# Reading a nanobody interface, one mutant at a time

The starting design is a nanobody (VHH) of 120 residues, modelled against the helices and adjoining loops of its target, an HTH cro/C1-type domain-containing protein.

Target sequence: MNNENLSISYNKLWKLLIDRGMKKKELQEASGISAASIAKLGRNGNVTTDILLKICGALHCNISDILEIKR

Starting design: QLQLVESGGGLVQAGGSLRLSCTASGRAAAMGWFRQGPGKEREFVARIYVYSGKTYYADSVKGRFTISRDNAKNTLYLQMNSLKSEDTAVYYCAAKTWVVRPGEKSYESWGKGTRVTVSS

Computed backbone of the complex, before any changes:
Amino acid sequence: MNNENLSISYNKLWKLLIDRGMKKKELQEASGISAASIAKLGRNGNVTTDILLKICGALHCNISDILEIKR
Amino acid sequence: QLQLVESGGGLVQAGGSLRLSCTASGRAAAMGWFRQGPGKEREFVARIYVYSGKTYYADSVKGRFTISRDNAKNTLYLQMNSLKSEDTAVYYCAAKTWVVRPGEKSYESWGKGTRVTVSS
């Protein structure tokens, strides 16, 4: 994978939480992911696909609803 | 909108136990119990998140009450042990659902309540 010109943004996730009236703590509680994972997502850091699956399971959404590629 | 039906309320002596049930018409993202005592505001008792299984309790009931859920039956339970007179209240089942599309708000659904009376 060539990531020199690509990055990940989780802005769609934060917008989804706002639209649902959710705070990040409620996402943590609903999904079971750690506070460290929440912090990584907040800085567009690298998280495992397991973390993405937990979020999508808890929010009943698809991965495409919570992240996007920035060019 | 989910329909929620509570059962299992009744009269019980202090120190006793009681188990409340709440049957839901469908699946929720989170479910919980609230209660309203005589002359008091409705207060949070316990919550369970359906996907993670994580549970949360009000301080006043920790160690005495246990929330659980039977996923196959869409049924929420509250096991209440070591009951005290201050636990006397109408207990309400509540649920949240999530809308998958951005821009839509979550819903809350409430049962009619079941009365619990703890006599000393």
């Amino acid at each position: 994978m060539n990531n020199e010109n690509l990055s990940i943004s989780y802005n769609k996730l934060w917008k989804l939480l706002i639209d649902r009236g959710m705070k990040k703590k409620e996402l943590q509680e609903a999904s079971g992911i750690s506070a460290a994972s929440i912090a990584k997502l907040g800085r567009n850091g690298n998280v495992t696909t397991d973390i993405l699956l937990k979020i999508c399971g808890a929010l009943h959404c698809n991965i495409s609803d919570i992240l996007e590629i920035k060019r | 909108q989910l329909q929620l039906v509570e059962s299992g309320g009744g009269l019980v002596q202090a120190g006793g136990s009681l188990r409340l049930s709440c049957t839901a018409s469908g699946r929720a993202a989170a479910m919980g119990w609230f209660r309203q005592g005589p002359g008091k505001e409705r207060e949070f008792v316990a919550r369970i998140y359906v996907y993670s299984g994580k549970t949360y309790y009000a301080d006043s009931v920790k160690g005495r009450f246990t929330i659980s859920r039977d996923n196959a039956k869409n049924t929420l339970y509250l096991q209440m042990n070591s009951l005290k007179s201050e636990d006397t209240a109408v207990y309400y089942c509540a649920a949240k659902t999530w809308v998958v599309r951005p821009g839509e708000k979550s819903y809350e659904s409430w049962g009619k309540g079941t009365r619990v009376t703890v006599s000393s």

Residues are numbered sequentially along each chain, not by an antibody scheme. All structures and binding changes here are computed predictions, not laboratory measurements.

Binder Tyr49, Ser52, Lys54 and Tyr56 gather around the target stretch from Glu26 to Gly32, while binder Tyr51 rests on a second helix. Binder Trp98 and Val100 reach target Arg20, Met22 and His60. Each mutant is compared with the reference, the best design so far, which is initially the starting design.

## The loops facing target Arg20 and Glu29

What do W98F and V100P do together? Binder Trp98 lies against target Arg20 and Met22, and Val100 against target His60.

Prediction: The pair is neutral, so the reference stays. Phe98 makes a backbone hydrogen bond to target Arg20 and meets Leu59 and His60, while Pro100 has no lasting contact. Gains and losses may cancel.

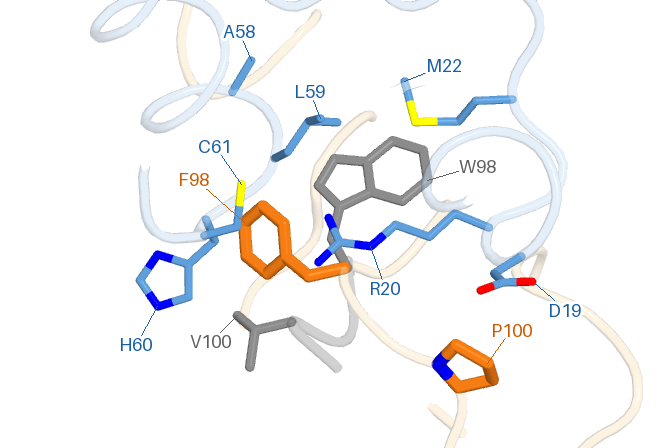
W98F and V100P near target Arg20, Met22, Leu59 and His60, with old side chains gray, new ones orange and target residues blue. Throughout, dashed lines are the polar contacts of just the one model drawn; only those that persist from model to model count as bonds in the text.

How does K54N fare alongside V99G? Binder Lys54 touches target Glu29 and Gly32, and Val99 grazes target Arg20.

Prediction: The pair is expected to improve binding and becomes the reference. Asn54 hydrogen-bonds to the backbone of target Glu29, the Gly99 backbone bonds to target Arg20, and binder Pro102 reaches target Asp65. Either new bond could help, so neither substitution earns the credit alone.

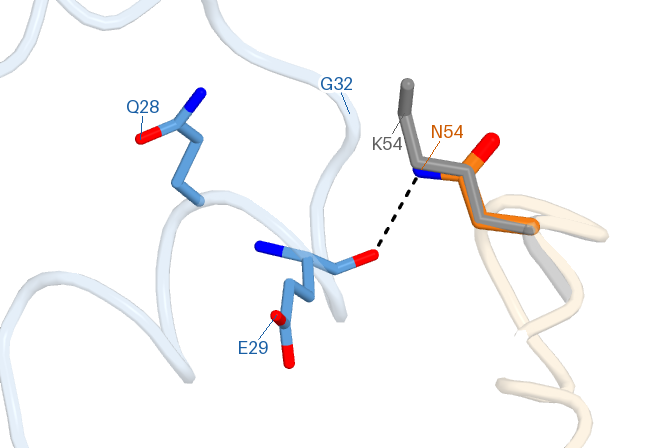
K54N beside target Gln28, Glu29 and Gly32.

What follows from P102R, which replaces the binder proline resting on target Asp65?

Prediction: The effect is neutral, and proline stays. Arg102 finds no stable partner despite the aspartate's opposite charge, while binder Tyr49 gains a hydrogen bond to target Glu26. The Asp65 contact appears dispensable.

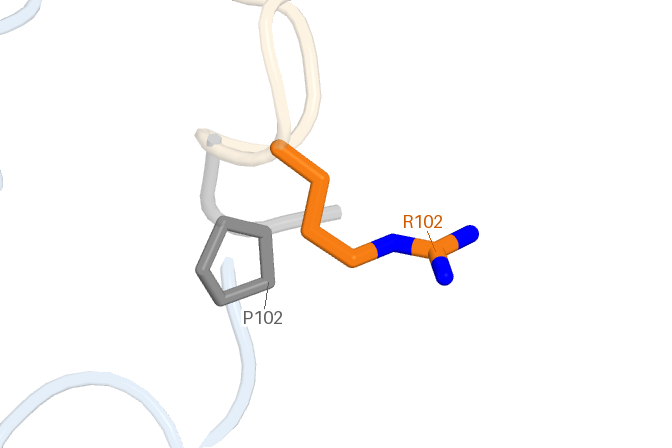
P102R, with the old binder laid onto the new pose and no target residue close enough to draw.

## The tyrosines on the target helices

Binder Tyr51 lies across target Lys54, Gly57 and Ala58. How does the branched side chain of Y51I compare?

Prediction: It is strongly deleterious and is dropped. The nanobody cannot be placed reliably. Glycine and alanine leave a shallow patch on a helix, which probably suits a flat ring better.

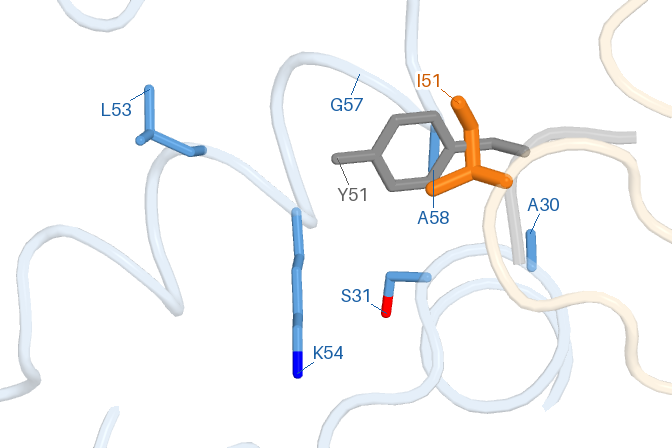
Y51I with target Lys54, Gly57 and Ala58.

What about Y51G, which leaves no side chain facing that patch?

Prediction: The effect is strongly negative, and tyrosine stays. No convincing arrangement of the complex emerges, plausibly because glycine supplies none of the ring's packing surface.

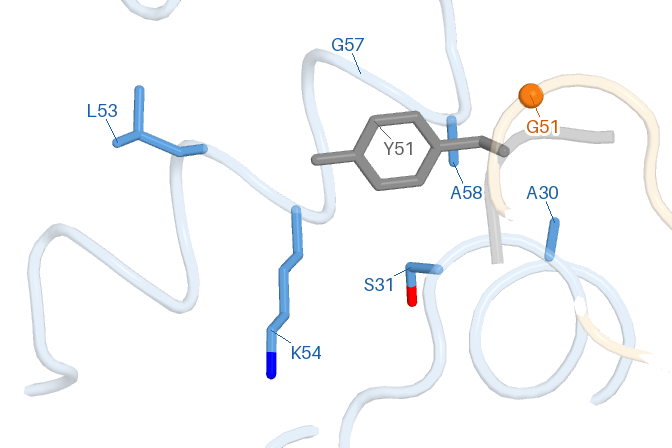
Y51G opposite target Lys54, Gly57 and Ala58.

What happens with Y49R plus W98F? Binder Tyr49 covers target Glu26, Glu29 and Ala30 and hydrogen-bonds to Glu29, while Trp98 now touches target Arg20 and His60.

Prediction: This mutant is expected to impair binding severely and is set aside. Its placement is uncertain, even though arginine might seem a match for two glutamates. Losing the Tyr49 ring is a plausible cause, but the two effects cannot be separated.

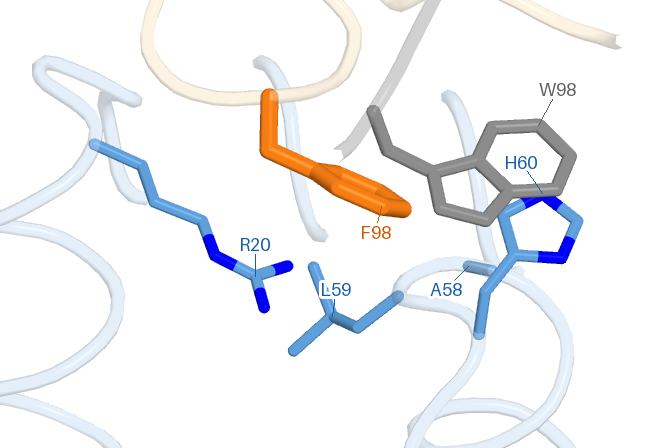
W98F near target Arg20, Ala58, Leu59 and His60.

How does Y49L behave alone, offering leucine where tyrosine meets target Glu26, Glu29 and Ala30?

Prediction: It is highly deleterious, so Tyr49 remains. There is no dependable pose to inspect. Leucine lacks both ring and hydroxyl, which suggests that hydrophobicity alone is insufficient here.

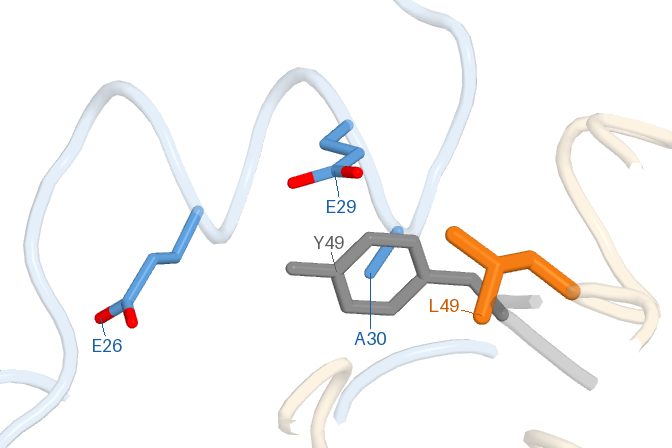
Y49L beside target Glu26, Glu29 and Ala30.

## Around target Ala58, His60 and Arg20

Binder Ala29 has no consistent contact with the target. What does A29D do?

Prediction: The substitution is beneficial and joins the reference. Asp29 hydrogen-bonds to target His60, likely because its carboxylate offers an acceptor that alanine lacks. Binder Trp98 also gains contact with target Glu26, and Val100 with target His60, while Pro102 leaves target Asp65.

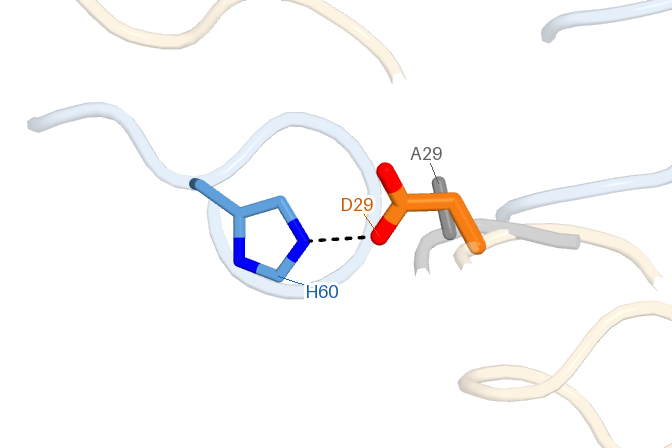
A29D next to target His60.

On this reference, what comes of Y51N, which swaps the ring on target Lys54, Gly57 and Ala58 for an amide?

Prediction: A large negative effect keeps tyrosine in place. Asn51 still touches target Gly57 and Ala58 but misses Lys54, and binder Tyr49 loses target Glu26. Like isoleucine and glycine, asparagine seems to cover too little of the helix.

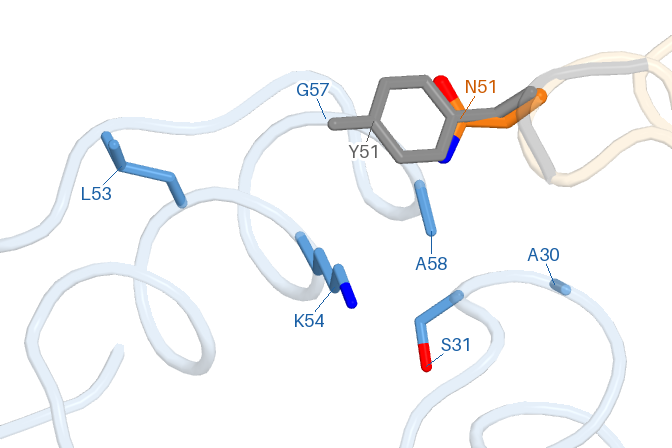
Y51N facing target Lys54, Gly57 and Ala58.

Binder Gly99 bonds to target Arg20 through its backbone. What happens when G99Q adds a side chain?

Prediction: Glutamine is deleterious and is not kept. The backbone bond survives, so the contacts do not explain the result. The loop may benefit from glycine's conformational freedom.

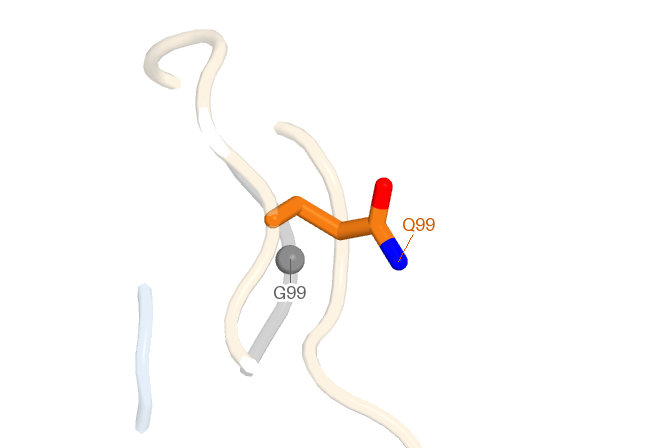
G99Q, with no target residue near enough to be drawn.

What is the effect of D29T, which replaces the binder aspartate bonded to target His60?

Prediction: It is negative, and aspartate stays. Thr29 only brushes target Ala58, and binder Tyr49 loses target Glu26. Threonine can form hydrogen bonds, but may lack the reach or charge that suits this histidine.

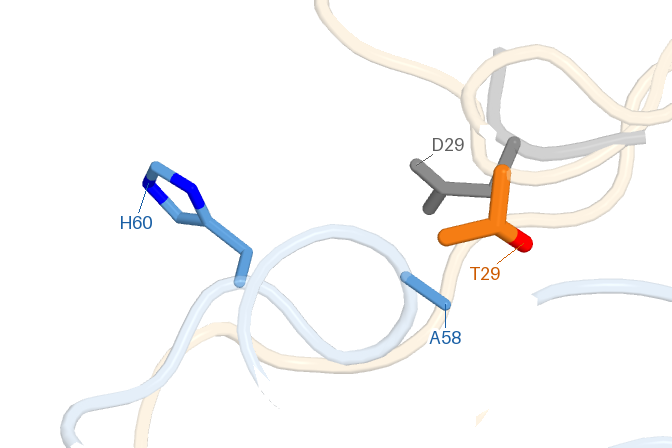
D29T near target Ala58 and His60.

## Across the binding face

How do D29G and Y49L combine? Binder Asp29 bonds to target His60, and Tyr49 engages target Glu26, Glu29 and Ala30.

Prediction: Modelled binding is greatly impaired, and the pair is discarded. No trustworthy pose remains. Y49L alone is highly deleterious on the earlier reference, so it could account for much of this loss.

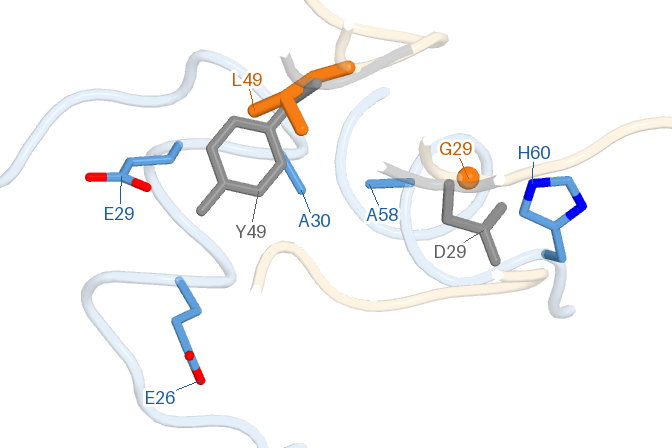
Y49L and D29G with target Glu26, Glu29, Ala30, Ala58 and His60.

Binder Ser106 makes glancing contact with target Arg20. What does the negative charge of S106D bring?

Prediction: The substitution is deleterious, so serine remains. Asp106 rests against Arg20 without a salt bridge. Binder Tyr49 gains a hydrogen bond to target Glu26, Trp98 trades that glutamate for target Ala58 and Leu59, and Ser52 loses its backbone-to-backbone bond with target Ala30. These shifts may outweigh any charge attraction.

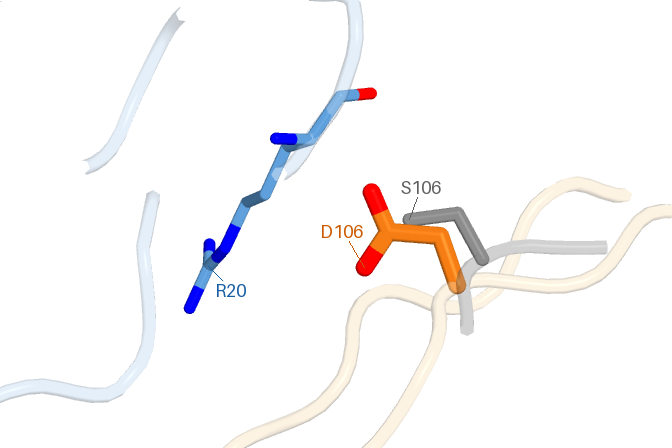
S106D beside target Arg20.

What results from D29A with Y51L? Binder Asp29 pairs with target His60, while Tyr51 spans target Lys54, Gly57 and Ala58.

Prediction: The effect is strongly negative, leaving the reference unchanged. The binder's position is unresolved. Losing both carboxylate and ring probably contributes, though their shares are unknown.

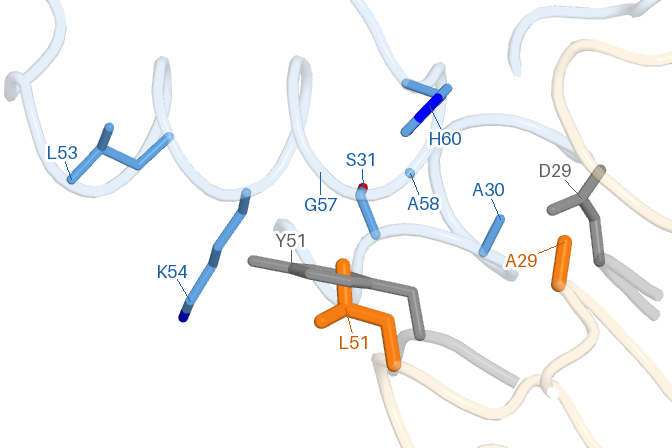
Y51L and D29A with target Lys54, Gly57, Ala58 and His60.

And D29N with N54K? Binder Asp29 hydrogen-bonds to target His60, and Asn54 to the backbone of target Glu29.

Prediction: The pair is highly deleterious and is not carried forward. Asn29 holds no steady contact, and binder Lys54 simply leans on target Gly32. Binder Val100 leaves target His60, while Ser52 and Trp98 change as they do with S106D. Losing several hydrogen bonds at once is a likely cause.

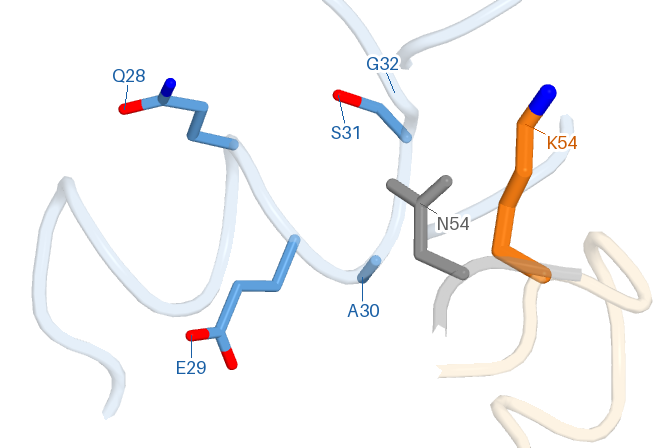
N54K beside the target stretch from Gln28 to Gly32.

Binder Trp98 sits against target Arg20, Met22, Glu26 and Ala30 in the reference. What does W98Y change?

Prediction: Tyrosine is expected to improve binding, and this mutant becomes the reference. Tyr98 gives up target Arg20, keeps the other contacts and adds a hydrogen bond to Glu26. Its hydroxyl probably suits the carboxylate while its ring preserves the packing.

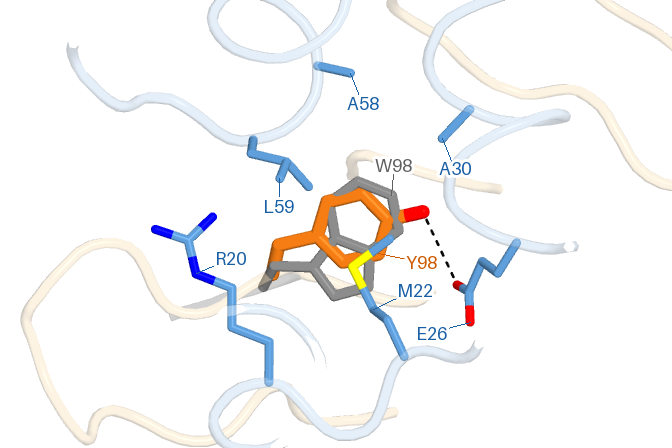
W98Y among target Arg20, Met22, Glu26 and Ala30.

## The whole interface

The best design of the series carries A29D, K54N, W98Y and V99G. It is predicted to bind far better than the starting design, with a confidently modelled interface.

Final design: QLQLVESGGGLVQAGGSLRLSCTASGRADAMGWFRQGPGKEREFVARIYVYSGNTYYADSVKGRFTISRDNAKNTLYLQMNSLKSEDTAVYYCAAKTYGVRPGEKSYESWGKGTRVTVSS

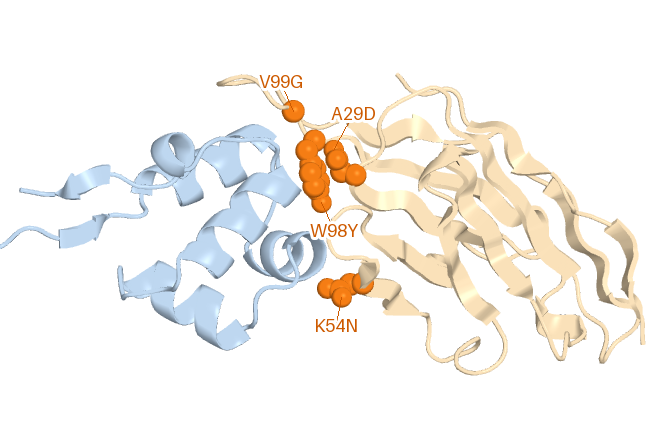
The final complex, with the target pale blue, the binder pale orange and the side chains that differ from the start as orange spheres.

The predictions favor tyrosines at the centre of the interface: binder Tyr51 across target Lys54, Gly57 and Ala58, Tyr49 bonded to target Glu29, and Tyr98 bonded to target Glu26. Around them they favor aspartate at binder position 29, facing target His60, and Asn54 together with Gly99, which bond to the target's Glu29 backbone and Arg20 respectively.

Other binder residues support the final model, though none of these mutants varies them. Ser52 bonds to the backbone of target Glu29 and Ala30, Tyr56 rests on target Glu29, Arg27 bonds to target His60, and Lys96 forms a salt bridge with target Glu26.

On the binder, the predictions disfavor non-aromatic replacements at 49 and 51, threonine at 29, glutamine at 99 and aspartate at 106. Overall, they favor flat rings and well-placed hydrogen bonds over charges that merely sit near an opposite charge.